# Fitting a nanobody to an acidic surface on a bacterial dehydratase

Exposed carboxylates and backbone groups are comfortable in water, so a binder that covers them must replace the hydrogen bonds it takes away. This site on the putative pterin-4-alpha-carbinolamine dehydratase of Sinorhizobium fredii mixed such groups with hydrophobic side chains across a helix, a loop and neighbouring strands.

Target sequence: MRPEKLDAEAIAEQLHRMEGWVLAEDGASIWKAFRFRNFAEAFSFMTQCALAAEKLNHHPEWFNVYNKVDVTLSTHDASGLTELDFKLAAKMDQAAAGRMPDHLK

Starting nanobody: DVQLVESGGGLVQAGGSLRLSCAASGFTLSDHSMYWGRQAPGKGREWVSFIIRKNGVTAYASSVKGRFTISRDNAKNTLYLQMNNLKPEDTALYYCAKVSQSKRWRSVSWGQGTQVTVSS

Predicted structure:
Amino acid sequence: MRPEKLDAEAIAEQLHRMEGWVLAEDGASIWKAFRFRNFAEAFSFMTQCALAAEKLNHHPEWFNVYNKVDVTLSTHDASGLTELDFKLAAKMDQAAAGRMPDHLK
Amino acid sequence: DVQLVESGGGLVQAGGSLRLSCAASGFTLSDHSMYWGRQAPGKGREWVSFIIRKNGVTAYASSVKGRFTISRDNAKNTLYLQMNNLKPEDTALYYCAKVSQSKRWRSVSWGQGTQVTVSS
């Protein structure tokens, strides 16, 4: 049941396949800054992500101010990153795609 | 203030080599994890290689492993990417990065990038 901690090469491969996710300085978490058109879109995104996180039983650390959501993913039981972190990251990217980033404005 | 300035890009034939440099100022490079990324025309940014400060581990995307080597010169406060056996698919804007973190927010400091073009 407990996912295994990924080594550095597995992490690099996962990050290579994703866009915008950044390995944190400690090597034990990934993060991404999401920006939306307004608060309603940011909250909508968080709501969709919260449902995905509950279904996976794997939850983010995140901060929201207005249209900004900074997300950090890690697996505390593994003291690092697991496939669950990247599964949730993919779900978050899907949720953001439906809400179109507002950075073009 | 943090600055990262990449250099060493250019036009090179397939199979050739280039050495990219990233001169850092405003911080001590050896105190941070450092990253190389690239962006090909019409594509998103992708991470290519990184070196983790905490445990010193280096890692590479599978498409460049064995061909690219990340390194740093602490005396010159400079990060390097040695690129050997270059392929046309390596054509991209290459940039270095460091992450900064406060207790609430994280950010990435990027260089302006240096263009690498590999002709067939």

Every structure was modelled and every binding effect predicted from those models, with nothing measured. Numbering is sequential along each chain and follows no antibody scheme.

Initially, the binder's framework and CDR2 lay along the target helix, from Ala8 to His16. CDR1 met the target loop at Leu23 and Glu25, while CDR3 covered target Trp31 and reached Phe63. This design served as the first lead.

## Step 1: R104L and S107M

In CDR3, binder Arg104 rested against target Phe63, and binder Ser107 grazed target Trp31. The R104L/S107M mutant was predicted to bind less avidly than the current lead.

It could not be placed reliably on the target, so no contacts explained the loss. Both mutations were dropped.

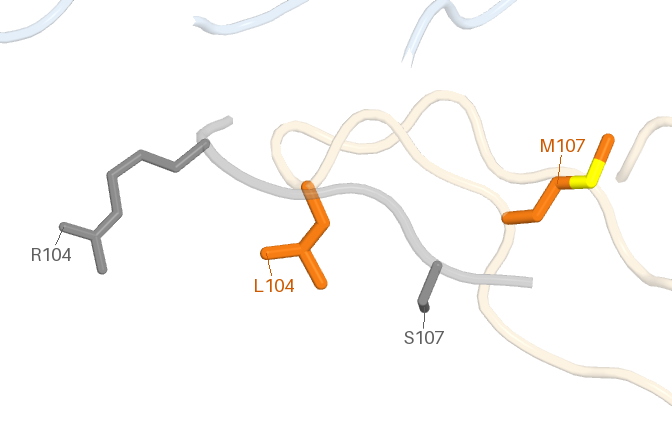
R104L and S107M, with the old binder overlaid on the new pose, old side chains gray and new ones orange; target residues, blue in close-ups, were too distant to draw. Only one of the repeated predictions is pictured each time, with dashes for its possible hydrogen bonds; the description keeps to bonds found in a majority of the models.

## Step 2: K54I and Q101E

Neither Lys54 in CDR2 nor Gln101 in CDR3 had a consistent target contact. Together, K54I and Q101E strengthened the modelled interaction, and this variant became the current lead.

Ile54 now leaned on target Asp26. Glu101 settled against target Ala24 and Glu25, hydrogen-bonding to the Glu25 backbone and to target Trp31. A carboxylate accepts hydrogen bonds well, which may have outweighed repulsion from Glu25, although either mutation could have supplied the gain.

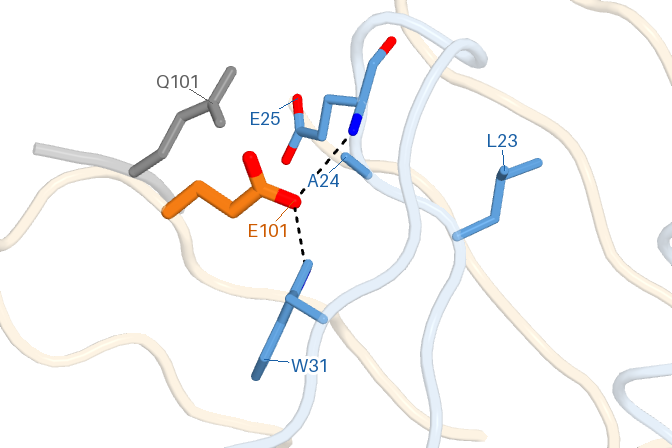
Q101E beside target Leu23, Ala24, Glu25 and Trp31.

## Step 3: I52L and V57T

In CDR2, Ile52 sat against target Leu23, while Val57 brushed target Ala8. After I52L and V57T, computed affinity was about level with the current lead, which was retained.

Leu52 only skimmed target Leu23, Glu25 and Gly27, and Thr57 kept the faint Ala8 contact. Elsewhere, contacts grew around target Glu25 and thinned at Trp31 and Leu15, possibly an even trade.

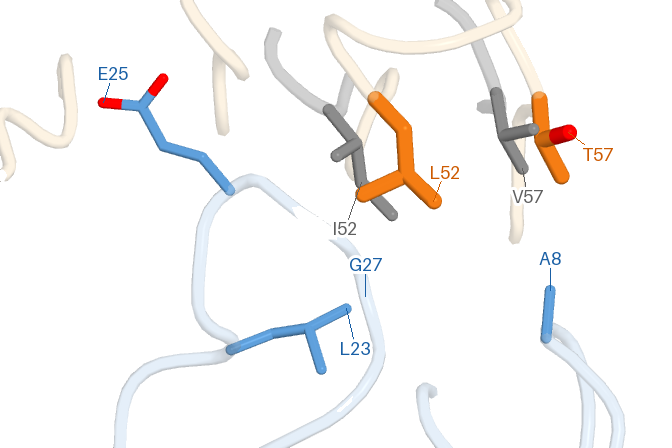
I52L and V57T with target Ala8, Leu23, Glu25 and Gly27.

## Step 4: H32K, F50W and E101N

Binder His32 in CDR1 lightly touched target Glu25, Phe50 in CDR2 covered target Ala12 and Leu23, and binder Glu101 linked the target loop to Trp31. H32K, F50W and E101N greatly weakened predicted binding and were discarded.

No dependable pose emerged. Tryptophan may have been too bulky beside the helix, or asparagine too short to keep glutamate's hydrogen bonds, but the effects could not be separated.

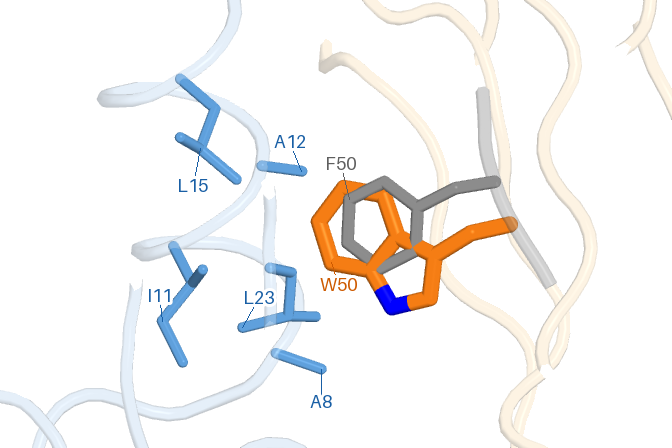
F50W among target Ala8, Ile11, Ala12, Leu15 and Leu23.

## Step 5: W105D and R106K

In CDR3, Trp105 contacted target Phe63, Val65 and Lys68. Its neighbour Arg106 lay on target Trp31, salt-bridged Asp70 and hydrogen-bonded to Thr72. The W105D/R106K mutant was expected to bind much as the current lead did, and was not adopted.

Asp105 formed a salt bridge with target Lys68 but approached the like-charged Asp70. Lys106 kept the Trp31 and Thr72 contacts without the Asp70 bridge. These electrostatic changes may have cancelled.

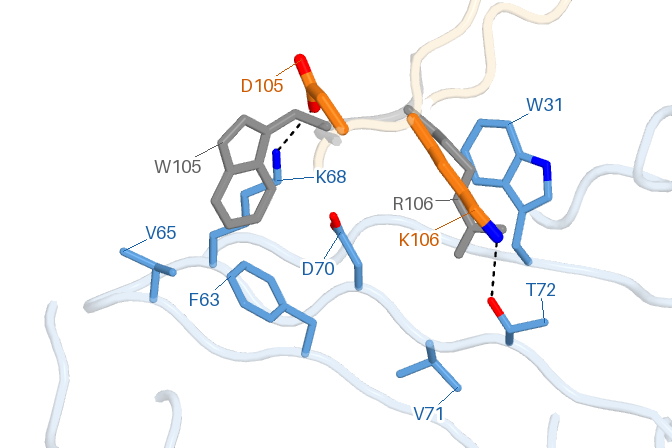
W105D and R106K with target residues including Trp31, Lys68, Asp70 and Thr72.

## Step 6: S33I, R53A and E101K

These binder positions converged on target Glu25: Ser33 in CDR1 grazed it, Arg53 in CDR2 salt-bridged it, and Glu101 bonded to its backbone. S33I, R53A and E101K weakened the predicted interaction and were rejected.

Ile33 reached target Leu23, but Ala53 held no contact. Lys101 still touched Glu25, without the hydrogen bonds to its backbone or to Trp31. A positive charge near this acidic loop apparently could not replace specific polar pairings.

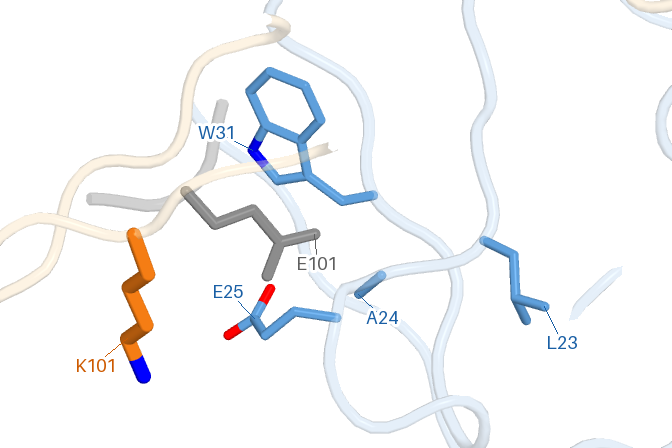
E101K beside target Leu23, Ala24, Glu25 and Trp31.

## Step 7: D31R, R104L and V108E

Asp31 in CDR1 just reached target Glu25, while CDR3's Arg104 and Val108 rested on target Phe63 and Trp31, respectively. After D31R, R104L and V108E, the binder showed a large loss in computed affinity, so the current lead stayed.

The complex was too uncertain to interpret. Putting a charge where valine had covered an aromatic ring was one plausible cost, although R104L had also appeared in an earlier loss.

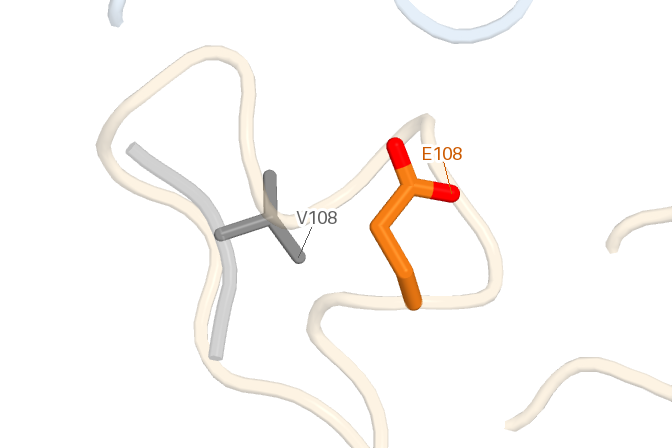
V108E, with the old binder overlaid on the new pose and no target residue near enough to draw.

## Step 8: R104F and R106Y

Binder Arg104 met target Phe63, and binder Arg106 engaged target Trp31, Asp70 and Thr72. R104F and R106Y weakened predicted binding and were set aside.

No trustworthy pose was obtained. Aromatic rings might seem natural partners for this patch, but tyrosine cannot reproduce arginine's charge or flexible reach, which may have mattered.

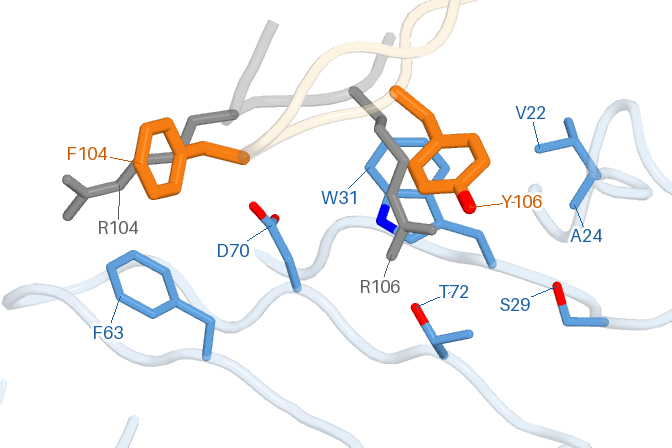
R104F and R106Y with target residues including Trp31, Phe63, Asp70 and Thr72.

## Step 9: H32Y, I54A and E101Q

Binder His32 skimmed target Glu25, binder Ile54 contacted target Asp26, and binder Glu101 bonded to the target's loop backbone and Trp31. The H32Y/I54A/E101Q mutant was predicted to bind less avidly than the current lead and was dropped.

Its placement was unreliable. It altered both residues introduced in step 2, so losing their contacts was a reasonable but unconfirmed explanation.

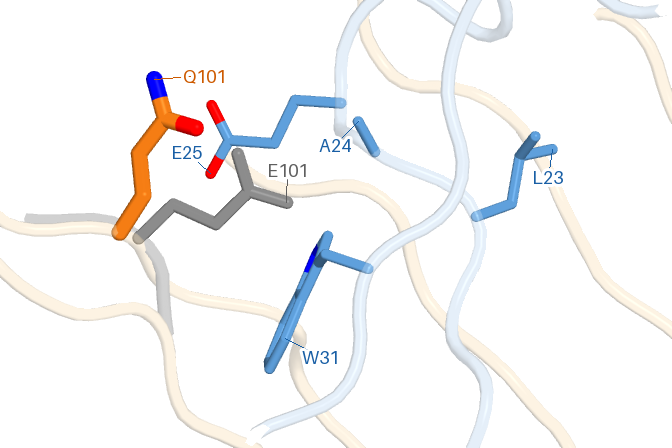
E101Q with target Leu23, Ala24, Glu25 and Trp31.

## Step 10: T58I and E101Q

Thr58 in CDR2 had no stable partner, whereas binder Glu101 engaged target Ala24, Glu25 and Trp31. T58I with E101Q weakened the modelled interaction, leaving the current lead in place.

Ile58 brushed target Glu9. Gln101 only grazed Ala24 and Glu25, and its predecessor's hydrogen bonds were gone. Because glutamine is nearly glutamate's size, this suggested that the carboxylate itself mattered.

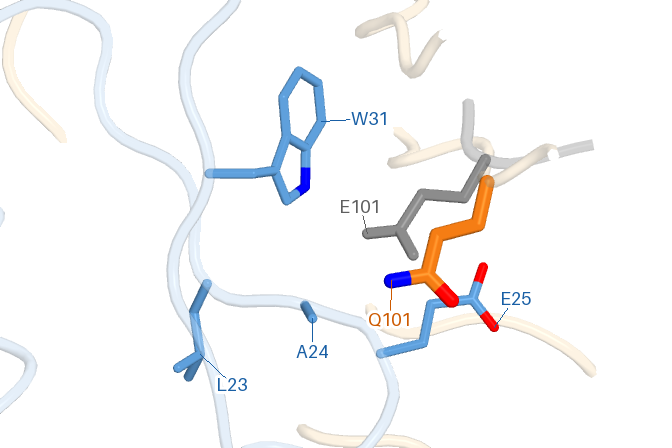
E101Q alongside target Leu23, Ala24, Glu25 and Trp31.

## Step 11: I52L, V57T and W105E

Binder Ile52 rested on target Leu23, binder Val57 grazed target Ala8, and binder Trp105 covered target Phe63, Val65 and Lys68. After I52L, V57T and W105E, the binder gained predicted affinity and became the current lead.

Leu52 and Thr57 made only faint contacts and Glu105 none that persisted, while binder Phe50 gained contact with target Ala8. Since I52L and V57T had been neutral in step 3, W105E appeared responsible, at least in their company. The contacts did not show why, and removing the tryptophan had brought no gain when W105D accompanied R106K.

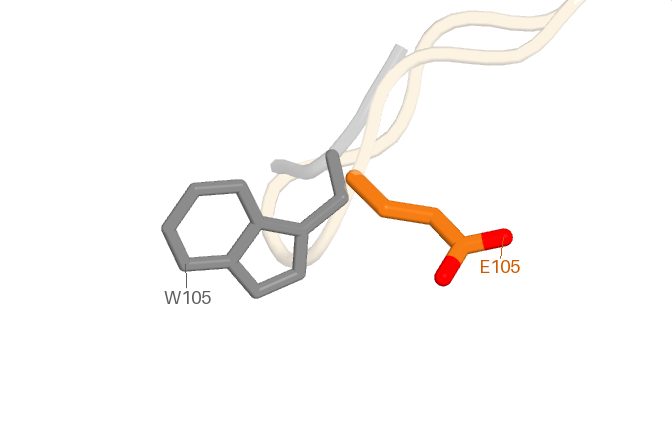
W105E, with the old binder overlaid on the new pose and no target residue within drawing range.

## Step 12: H32Y and N55G

Binder His32 now hydrogen-bonded to target Glu25, while Asn55 in CDR2 had no regular contact. H32Y and N55G had essentially no effect on predicted binding and were not kept.

Neither new residue engaged the target. Binder Ser33 lost a hydrogen bond to the Glu25 backbone, but the backbone of binder Arg45 gained one to target Glu19, perhaps compensating.

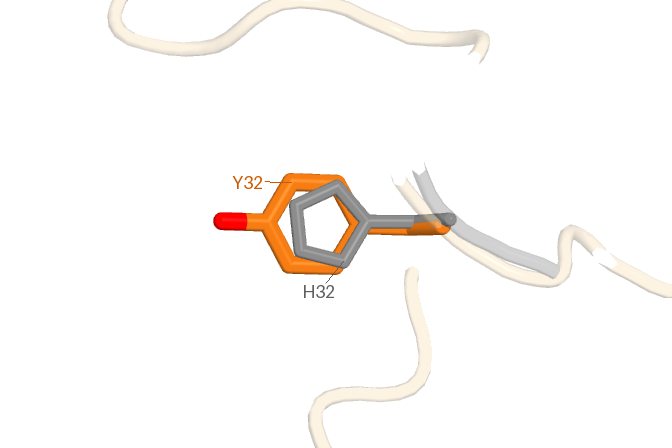
H32Y, with the old binder overlaid on the new pose and no target residue close enough to show.

## Step 13: L29V, T58I and K103P

Leu29 in CDR1, Thr58 in CDR2 and Lys103 in CDR3 all lacked lasting target contacts. The L29V/T58I/K103P mutant was predicted to bind more avidly than the current lead and replaced it.

The new residues formed no lasting contacts either. However, binder Ser33 gained a backbone hydrogen bond to target Glu25, and binder Val99 closed against that residue, as did the like charge of binder Glu101. The benefit was probably indirect, perhaps through proline stiffening CDR3, though no mutation was isolated. T58I's presence here also made E101Q the likelier cause of the loss in step 10.

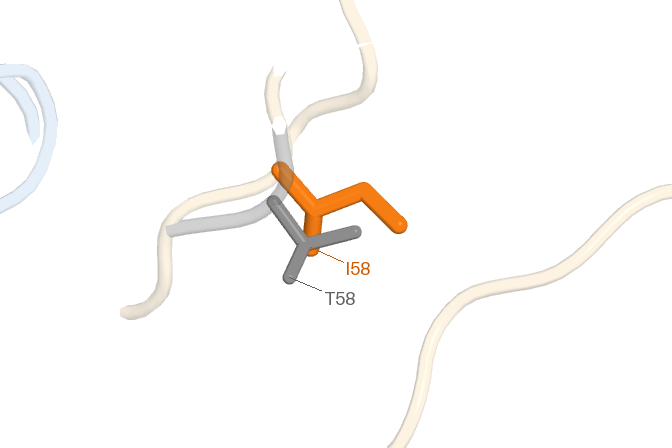
T58I, with no target residue near enough to draw.

## Step 14: N55G and S100T

Neither Asn55 in CDR2 nor Ser100 in CDR3 consistently touched the target. N55G with S100T probably weakened the modelled interaction, and the pair was left behind.

Gly55 remained unengaged, while Thr100 grazed target Glu25 and Trp31. Binder His32 and Ser33 lost their hydrogen bonds to Glu25, so the added methyl group may have disturbed that network.

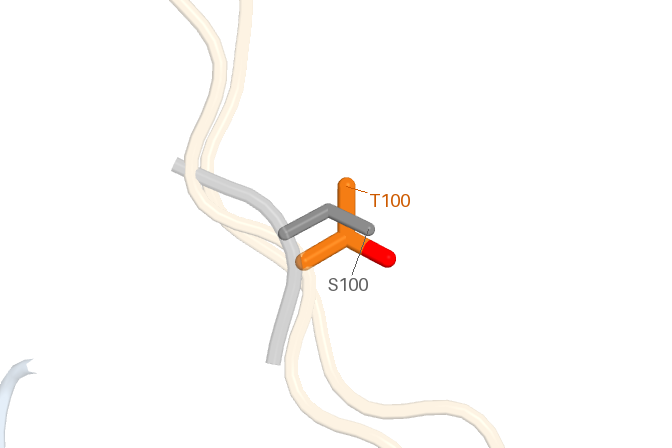
S100T, with no target residue within drawing range.

## Step 15: H32Y and R104E

Binder His32 hydrogen-bonded to target Glu25, while binder Arg104 no longer had a stable contact. After H32Y and R104E, predicted affinity fell relative to the current lead, and neither was kept.

Tyr32 only brushed Glu25, Glu104 found no partner, and binder Ser33 lost its hold on Glu25. Because H32Y had been tolerated in step 12, the charge reversal was the likelier cause, perhaps acting through CDR3's shape.

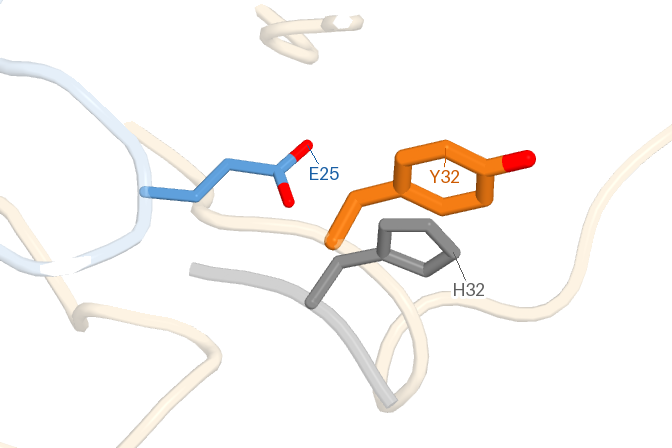
H32Y beside target Glu25.

## What the predictions favored

The best design came from step 13 and carried L29V, I52L, K54I, V57T, T58I, Q101E, K103P and W105E. It was predicted to bind far better than the starting nanobody, with moderate confidence in the modelled interface.

Final sequence: DVQLVESGGGLVQAGGSLRLSCAASGFTVSDHSMYWGRQAPGKGREWVSFILRINGTIAYASSVKGRFTISRDNAKNTLYLQMNNLKPEDTALYYCAKVSESPRERSVSWGQGTQVTVSS

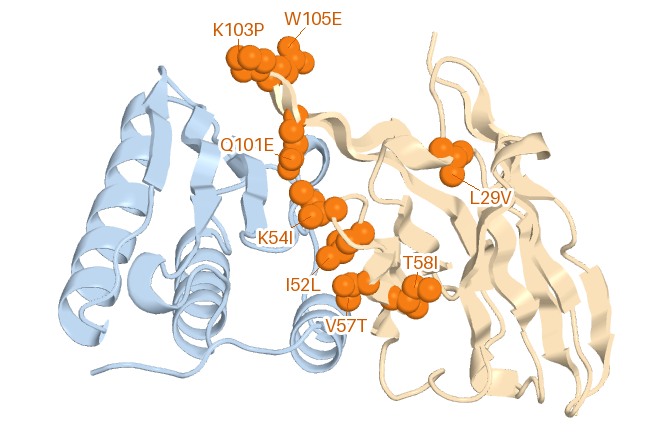
The final complex, with the target pale blue, the binder pale orange and side chains that differ from the start as orange spheres.

Along the target helix, the favored design kept binder Trp47 and Phe50 as aromatic cover for target Leu15, Ala8, Ala12 and nearby Leu23. Binder Glu46, Ser62 and Lys65, never varied, supplied polar partners for target His16, Glu13 and Glu9.

Around target Glu25, the predictions favored hydrogen bonding from a small binder Ser33, a positive Arg53 and a glutamate at binder position 101 linking the loop backbone to target Trp31. That ring was covered by the binder's hydrophobic Val99 and Val108 and its long, basic Arg106, while binder Ile54 rested on target Asp26.

The predictions disfavored every variant replacing binder Glu101 or Arg104, and those enlarging Phe50, charging Val108 or making Arg106 aromatic, although these mutations always came with others. Binder position 105 needed no large aromatic group. Overall, well-placed hydrogen bonds appeared to suit this target better than added bulk or simple charge matching.